User: The target is a DUF1161 domain-containing protein from Phyllobacterium.

Target sequence: MVALCTALFSVGAQAASEKQRSVVACTTALAKKNLKPVSAPTATFNPRGNRVTVEGKATGGASYVCQTHNNMVISIAIK

Starting antibody Fv, with heavy (H:) and light (L:) chains each numbered sequentially: VH: EVQLVESGGGLVQPGGSLRLSCAASEITSNKIDMRWVRQAPGKGLEWVSDILSGGKTYYADSVKGRFSISRDNSKNTMYLQMSDLRAEDTAVYYCARIYIRYEQYREVWGQGTTVTVSS VL: DIQMTQSPASLSASVGDRVTISCQASQDVSYDLNWYQHKPGRAPKLLIFDALFLHTGVPSRFSGSGSGTHFTLTISSLQPEDIATYYCLQYWGDTATFGGGTKVEIK

Here is the predicted structure of the unmutated complex.
């Protein structure tokens, strides 16, 4: 069972899962700043360090870049 | 706050082996990435190897197959096993520890250990 | 492998000057780039991580910008203690690569 589950994970499936979790984390962090995404963000996965960069447009004409490591937001830039 | 001390450097003949160690003064997290970087005399910085918290390892092409990075979490120590050493491996070797503490990204460095490969 | 081209190789400026150093990657590395300061006989010091973010304890005169293939380190007002060689490091995927370095001196 465990070996079979491990064999089903691929780099592509891991990337999609990590991106989804990081988008959720970044959206939560934006909400704490009273900002909300206005469109689907761009998420870029780097398997080194389980890193995701989430960027996009938010309410009030703002732009954001949100960095996660292991799905934890470590930094967010608002422009 | 965390201090890193490299050791194991010295003089070795071409084809020889050395093991470098990088010991940390305290345990800060179980999710720590570690890195070796070197600087040959008169040259710039060169990345050598990483070991990530999950155990995955990465190597520069110049050292693949000759160097092996490892960690012993019980001793809070990272190792670089160097084999088939060549003159171009002569350098100061620095270790770095990369982690998150108090919700802040932290990267700390040791002061280096010198490896000299000479006949 | 990803090549990093750093420019200029050296520069000389006066105290108080704005200094700009750039790195160009041969492939898109997203924001996965750090900037380091290195002084002879000392360990490298992280200044900027993930292209944009100031490392704890680093003076605010240092800033980073860029993404993808072009990155910039800026020192807004050069100080005597900023004499050093500066390096970018990309860490996309399976490799990491330093730029060739920029030696900064005071006139």
């Amino acid at each position: 069972m465990v070996a079979l589950c491990t064999a089903l994970f691929s780099v592509g499936a891991q990337a999609a899962s990590e991106k989804q979790r990081s988008v959720v984390a970044c959206t939560t962090a934006l909400a704490k700043k009273n900002l909300k995404p206005v469109s689907a963000p761009t998420a870029t996965f780097n398997p080194r360090g389980n890193r995701v960069t989430v960027e996009g447009k938010a309410t009030g004409g703002a732009s954001y870049v949100c960095q996660t490591h292991n799905n934890m937001v470590i930094s967010i830039a608002i422009k | 706050e965390v201090q890193l001390v490299e050791s194991g450097g010295g003089l070795v003949q071409p084809g020889g082996s050395l093991r470098l160690s990088c010991a940390a003064s305290e345990i800060t997290s179980n999710k720590i990435d570690m890195r070796w970087v070197r600087q040959a005399p008169g040259k710039g910085l060169e990345w050598v190897s990483d070991i990530l918290s999950g155990g995955k390892t990465y190597y520069a092409d110049s050292v693949k197959g000759r160097f092996s990075i490892s960690r012993d979490n019980s001793k809070n120590t990272m190792y670089l096993q160097m084999s088939d050493l060549r003159a171009e491996d002569t350098a100061v070797y620095y270790c770095a520890r990369i982690y998150i503490r108090y919700e802040q990204y932290r990267e700390v460095w040791g002061q280096g250990t010198t490896v000299t490969v000479s006949s | 492998d990803i090549q990093m081209t750093q420019s200029p190789a050296s520069l000389s400026a006066s105290v108080g000057d704005r200094v700009t150093i750039s790195c160009q990657a041969s492939q898109d590395v997203s924001y996965d780039l750090n900037w380091y300061q290195h002084k002879p006989g000392r360990a490298p010091k992280l200044l900027i991580f993930d292209a944009l973010f100031l490392h704890t304890g680093v003076p605010s005169r240092f800033s980073g910008s860029g993404s993808g293939t072009h990155f910039t380190l800026t020192i807004s007002s050069l100080q005597p203690e900023d004499i050093a060689t500066y390096y970018c490091l990309q860490y996309w995927g399976d490799t990491a690569t330093f730029g060739g370095g920029t030696k900064v001196e005071i006139k």

Model: None of these binders has been made or tested; all structures and binding effects are predictions.

User: Is glutamate in place of H:Tyr102, which has no steady target contact, a gain or a loss for binding?

Model: Seemingly neither, by prediction. Glutamate also finds no partner, which probably explains the tie. The starting sequence remains the working design.

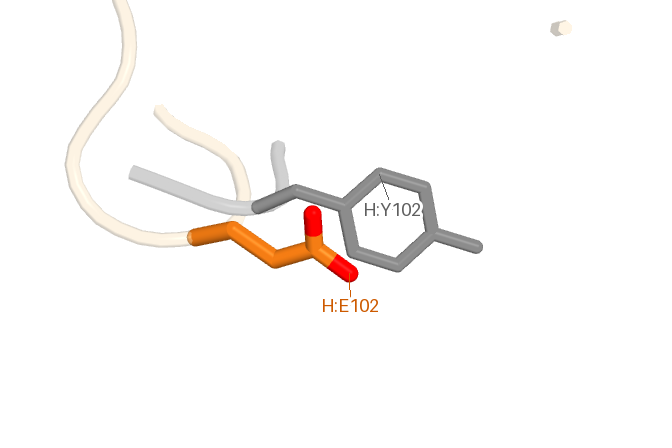
Glutamate in place of H:Tyr102, with the old side chain gray, the new orange, and no target residue (blue in other close-ups) near enough to draw. The close-ups each come from a single predicted structure, whose polar contacts are dashed; a bond that most other predictions lack is treated as absent in the text.

User: Would binding be better or worse with glycine in place of H:Arg35 and leucine in place of L:Tyr31? The arginine sits near the target's like-charged Arg48. The tyrosine packs against Thr53, Glu55 and Val65 and hydrogen-bonds to Glu55.

Model: Far worse, the prediction says, so neither stays. Glycine contacts nothing, and leucine only grazes the target. Losing tyrosine's ring and hydroxyl plausibly outweighs any relief from repulsion, though the replacements are not separated.

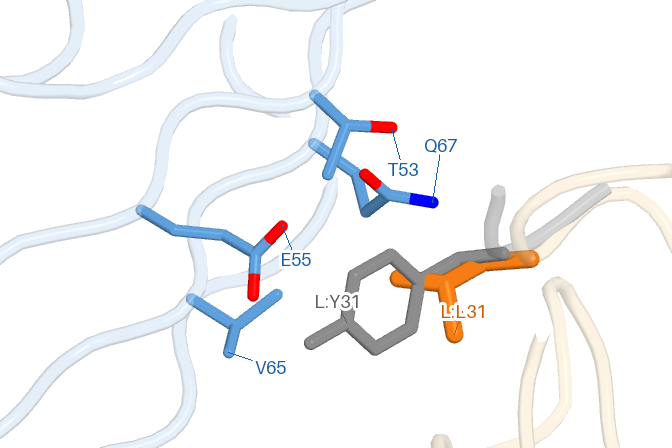
Leucine in place of L:Tyr31, beside target Thr53, Glu55, Val65 and Gln67.

User: Evaluate histidine in place of H:Leu52, which rests against target Arg48, with valine in place of L:Tyr31.

Model: Predicted affinity falls sharply, and both are dropped. No reliable pose emerges to explain why. Valine, like leucine, cannot hydrogen-bond to Glu55 through its side chain, but histidine may contribute too.

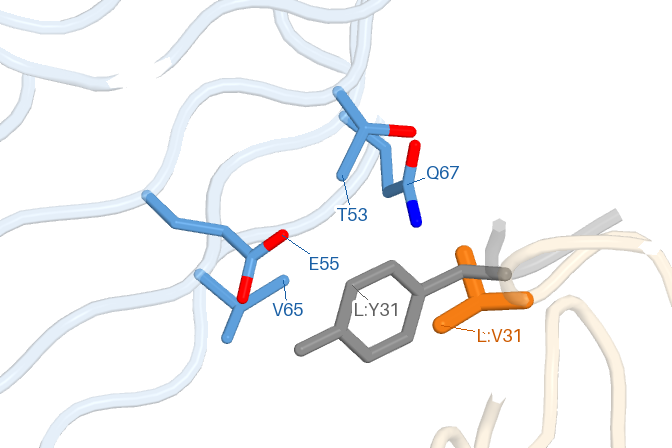
Valine in place of L:Tyr31, beside target Thr53, Glu55, Val65 and Gln67.

User: Gain or loss: aspartate in place of L:Ser30, valine in place of L:Phe49 and glutamine in place of L:Ala96? The serine brushes target Thr44 and Thr53, the framework phenylalanine packs against Ile74, and the alanine grazes Arg48.

Model: A large predicted loss, so none is kept. Aspartate hydrogen-bonds to Thr53 but sits near negative Glu55, valine loses Ile74, and glutamine still only grazes Arg48. Repulsion and lost packing may both matter.

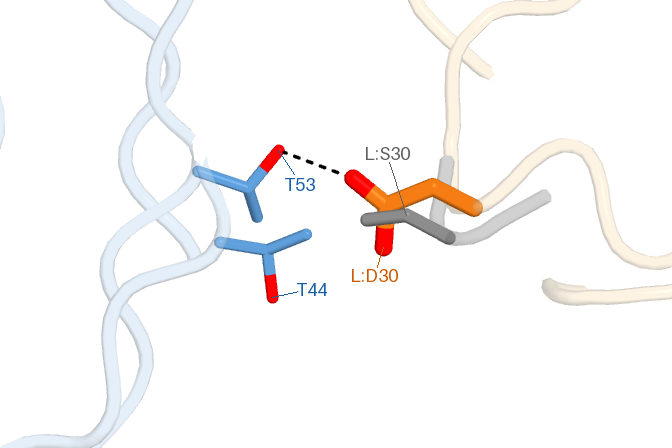
Aspartate in place of L:Ser30, beside target Thr44 and Thr53.

User: Is binding better or worse with that same aspartate, alanine in place of H:Tyr58 and arginine in place of L:Thr95? The tyrosine packs against target Arg48, which the threonine's backbone hydrogen-bonds.

Model: Worse, as modelled, and the working design stands. Arginine preserves the backbone bond, but alanine loses Arg48. Aspartate contacts Thr44 and Thr53 while again approaching Glu55, making it a recurring suspect.

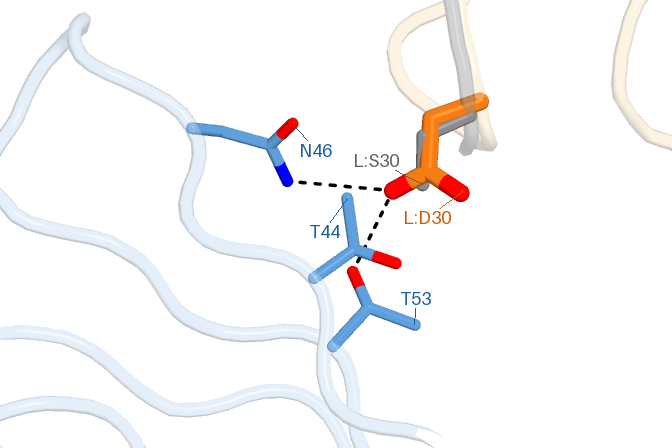
Aspartate in place of L:Ser30, beside target Thr44, Asn46 and Thr53.

User: Evaluate glutamine in place of L:Tyr91, serine in place of L:Gly93 and glutamine in place of L:Thr95. Their backbones bond to target Asn46, to Asn46 and Arg48, and to Arg48, respectively. The tyrosine also packs against Arg51.

Model: Predicted affinity increases, and all three enter the working design. L:Gln91 packs against Arg51 and bonds to it through its backbone, L:Ser93 keeps only Arg48, and L:Gln95 loses contact. L:Trp92 gains a backbone bond to Asn46. This CDR-L3 loop may sit more comfortably, but no single replacement can be credited.

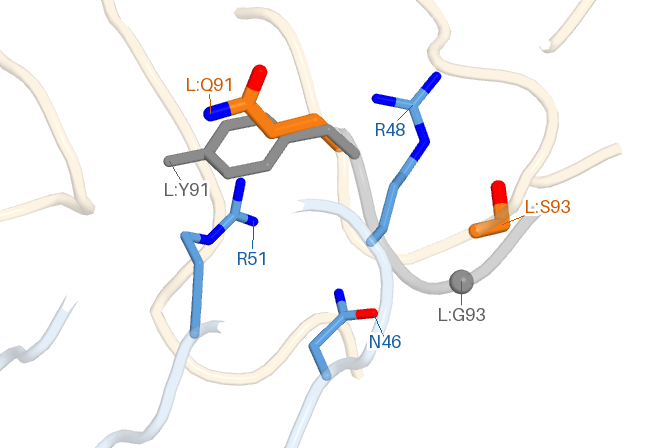
Glutamine in place of L:Tyr91 and serine in place of L:Gly93, beside target Asn46, Arg48 and Arg51.

User: Is lysine in place of H:Arg106, with phenylalanine in place of L:Asp32, a gain or a loss? The arginine has no steady contact; the aspartate hydrogen-bonds to target Asn46 and forms a salt bridge with Arg51.

Model: A predicted wash, so neither is adopted. Lysine makes no contact, while phenylalanine packs against Asn46 and Arg51. Ring packing seemingly compensates for the lost polar bonds.

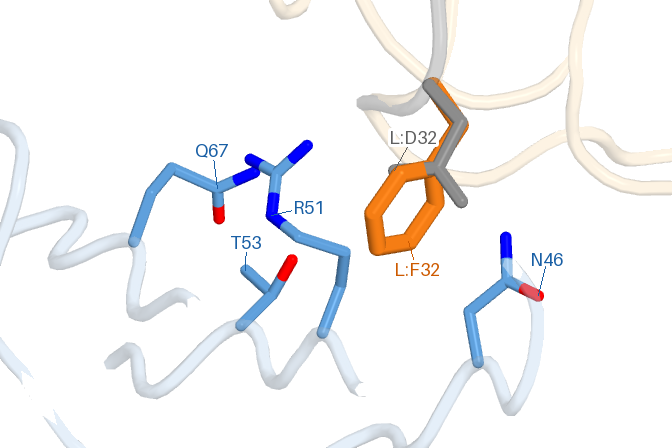
Phenylalanine in place of L:Asp32, beside target Asn46, Arg51, Thr53 and Gln67.

User: Better or worse with valine in place of H:Tyr105, tyrosine in place of L:Leu52 and tryptophan in place of L:Phe53? The first packs against target His69 and Ile74, the second against Val65, and the third against Gln67, Ser75, Ile76 and Ala77.

Model: Worse, by prediction, and all are discarded. Valine retains only Ile74, tyrosine trades Val65 for packing and a hydrogen bond with Lys79, and tryptophan keeps only Ser75 and Ile76. The original shapes probably fit these strands better.

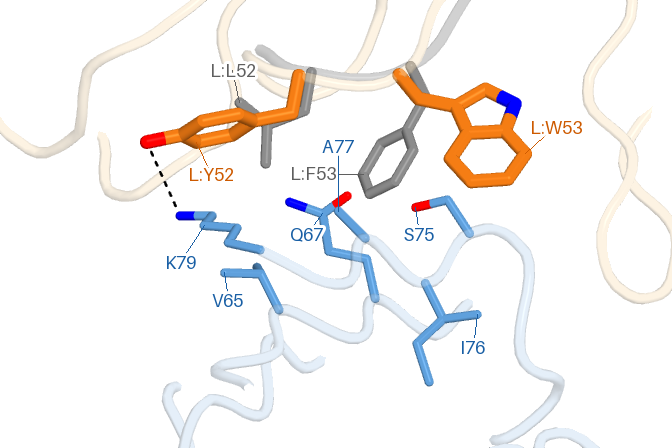
Tryptophan in place of L:Phe53 and tyrosine in place of L:Leu52, beside target Val65, Gln67, Ser75, Ile76, Ala77 and Lys79.

User: Evaluate phenylalanine in place of H:Ile100, which lies against target Met72 and Ile74.

Model: Computed affinity rises, and it joins the working design. Phenylalanine touches the same residues, perhaps covering this hydrophobic patch more fully. The gain comes despite L:Asp32 losing its salt bridge with Arg51.

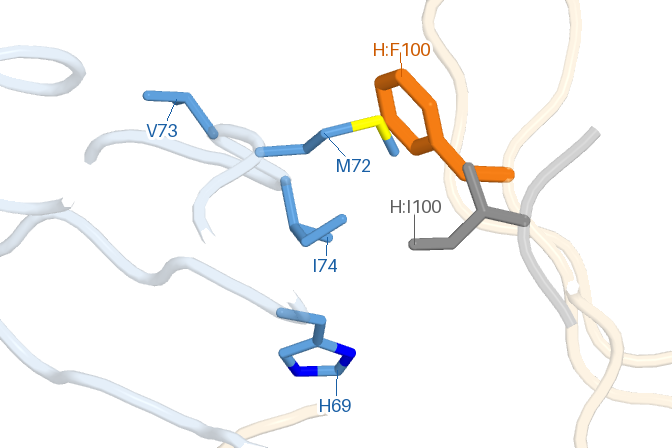
Phenylalanine in place of H:Ile100, beside target His69, Met72, Val73 and Ile74.

User: Gain or loss: tyrosine in place of H:Glu103, which has no steady contact, and phenylalanine in place of L:Asp32, now bonding only to target Asn46?

Model: A predicted gain, and both carry forward. H:Tyr103 packs against Val73 and Ile76 and makes a backbone-to-backbone hydrogen bond with Val73. L:Phe32 covers Asn46 and Arg51, now without sacrificing a salt bridge. CDR-H3 also resettles: H:Tyr102 reaches Met72 and Val73, and H:Phe100 trades Met72 for His69, though H:Tyr105 and L:Phe49 lose Ile74. Either replacement could be responsible.

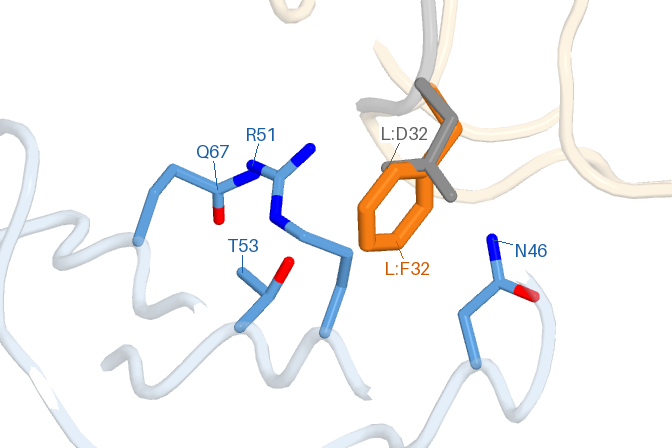
Phenylalanine in place of L:Asp32, beside target Asn46, Arg51, Thr53 and Gln67.

User: Better or worse with glutamate back in place of H:Tyr103 and glycine back in place of L:Ser93? The tyrosine lies on target Val73 and Ile76; the serine's backbone bonds to Arg48.

Model: Neither; predicted binding is similar, so the working design holds. Glutamate keeps the Val73 backbone bond and forms a salt bridge with Lys33, while glycine bonds to Asn46 and Arg48. The tyrosine ring thus seems dispensable.

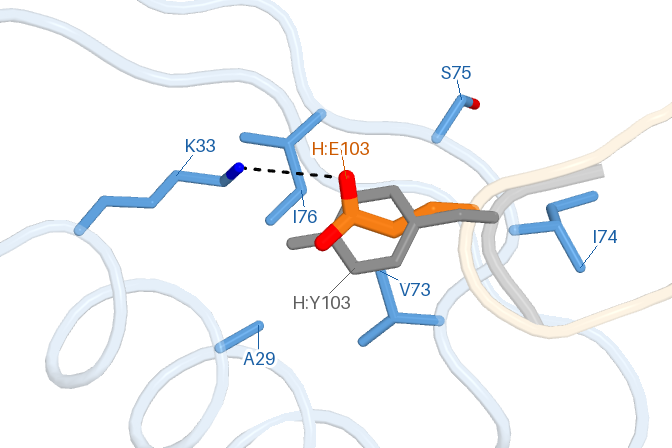
Glutamate in place of H:Tyr103, beside target Ala29, Lys33, Val73, Ile74, Ser75 and Ile76.

User: Evaluate proline in place of H:Tyr102, which now packs against target Met72 and Val73.

Model: No discernible effect on predicted affinity, and tyrosine stays. Proline retains Met72, while H:Tyr103 shifts from Ile76 to Ala29. The position appears tolerant, as with glutamate earlier.

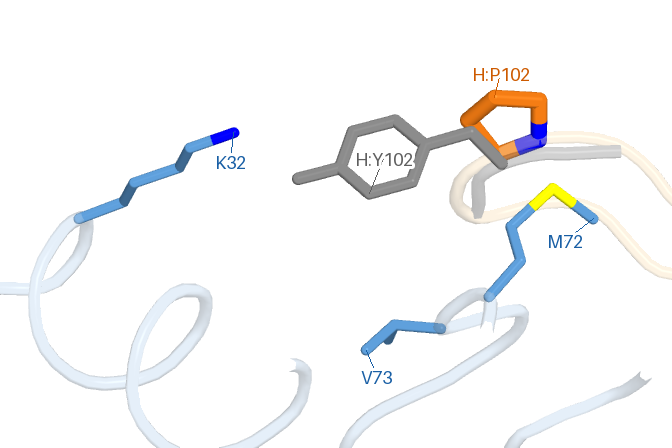
Proline in place of H:Tyr102, beside target Lys32, Met72 and Val73.

User: Gain or loss: histidine in place of H:Lys31, tyrosine in place of H:Asp50 and methionine in place of L:Asp50? The lysine has no steady contact. H:Asp50 forms a salt bridge with target Arg48; L:Asp50 forms one with Arg51 and packs against and hydrogen-bonds to Gln67.

Model: A large predicted loss, and none is retained. The model finds no dependable pose. Removing the negative partners of both arginines is the likeliest cause, although their separate importance is unknown.

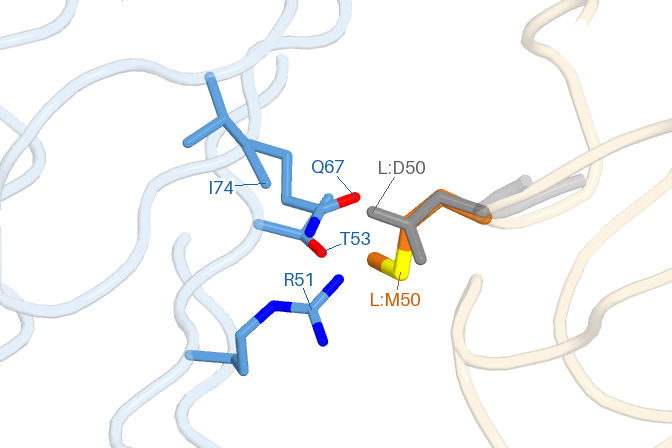
Methionine in place of L:Asp50, beside target Arg51, Thr53, Gln67 and Ile74.

User: Better or worse with glutamine in place of H:Tyr58, which packs against target Arg48?

Model: About the same, as computed, so tyrosine remains. Glutamine preserves the packing and adds a hydrogen bond to Arg48. Unlike alanine, it is long enough to reach, which may matter more than having a ring.

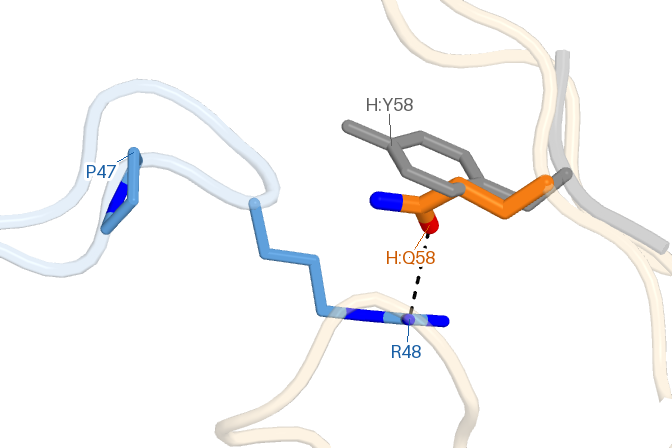
Glutamine in place of H:Tyr58, beside target Pro47 and Arg48.

User: Evaluate asparagine in place of H:Lys31, tyrosine in place of L:Phe32 and glycine in place of L:Ser93. The lysine has no steady partner, the phenylalanine covers target Asn46 and Arg51, and the serine's backbone bonds to Arg48.

Model: Predicted affinity is essentially unchanged, and none is adopted. Asparagine grazes His69, tyrosine keeps the packing and hydrogen-bonds to Thr53, and glycine adds a backbone bond to Asn46. The new bonds may merely repay the cost of displacing water.

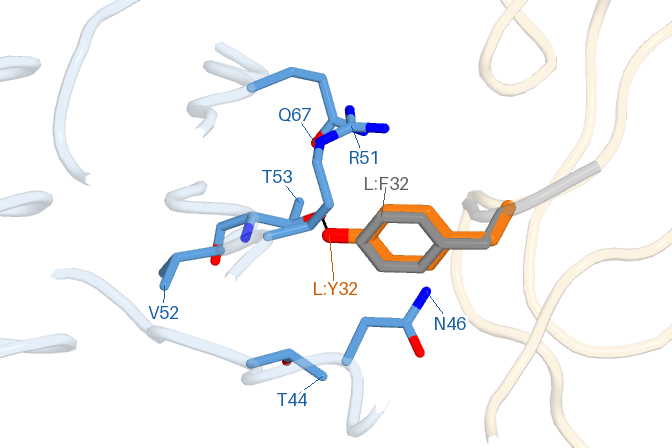
Tyrosine in place of L:Phe32, beside target Thr44, Asn46, Arg51, Val52, Thr53 and Gln67.

User: Which design is best overall?

Model: The working design from round ten, predicted to bind far better than the start, with a confidently modelled interface. It carries H:Phe100, H:Tyr103, L:Phe32, L:Gln91, L:Ser93 and L:Gln95.

Final sequence: VH: EVQLVESGGGLVQPGGSLRLSCAASEITSNKIDMRWVRQAPGKGLEWVSDILSGGKTYYADSVKGRFSISRDNSKNTMYLQMSDLRAEDTAVYYCARIYFRYYQYREVWGQGTTVTVSS VL: DIQMTQSPASLSASVGDRVTISCQASQDVSYFLNWYQHKPGRAPKLLIFDALFLHTGVPSRFSGSGSGTHFTLTISSLQPEDIATYYCLQQWSDQATFGGGTKVEIK

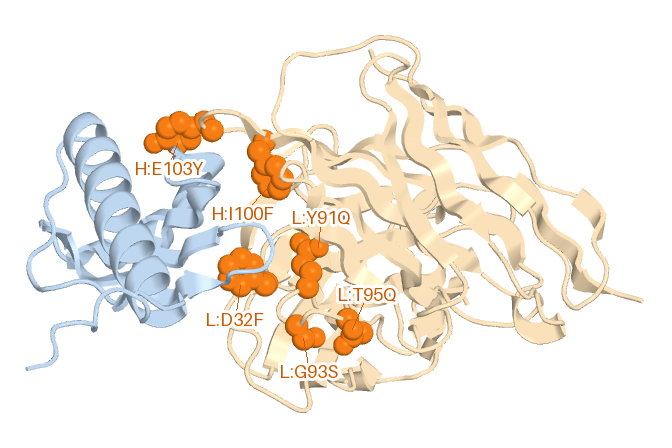
The final complex, with the target pale blue, the binder pale orange and side chains that differ from the start as orange spheres.

User: What does this target want from a binder?

Model: The predictions favor aspartates at H:50 and L:50 facing target Arg48 and Arg51, and aromatic rings across the strands. H:Phe100, against Arg51, His69 and Ile74, is the only improvement shown in isolation. They also favor keeping L:Tyr31 by Glu55, L:Leu52 on Val65 and L:Phe53 over Gln67 and Ser75 to Ala77, with phenylalanine or tyrosine at L:32.

Backbone hydrogen bonds tie CDR-L3 to Asn46 and Arg48, with L:Trp92 packing alongside, and CDR-H3 to Val73 and Ile74. H:102, H:103 and L:93 appear tolerant, and H:58 accepts tyrosine or glutamine.

The predictions argue against aspartate at L:30, aliphatic residues at L:31, removing both aspartates at position 50, shrinking L:Phe49, H:Tyr58 or H:Tyr105 to small side chains, and enlarging L:52 and L:53. Each of these warnings rests on combined replacements, so individual blame remains uncertain.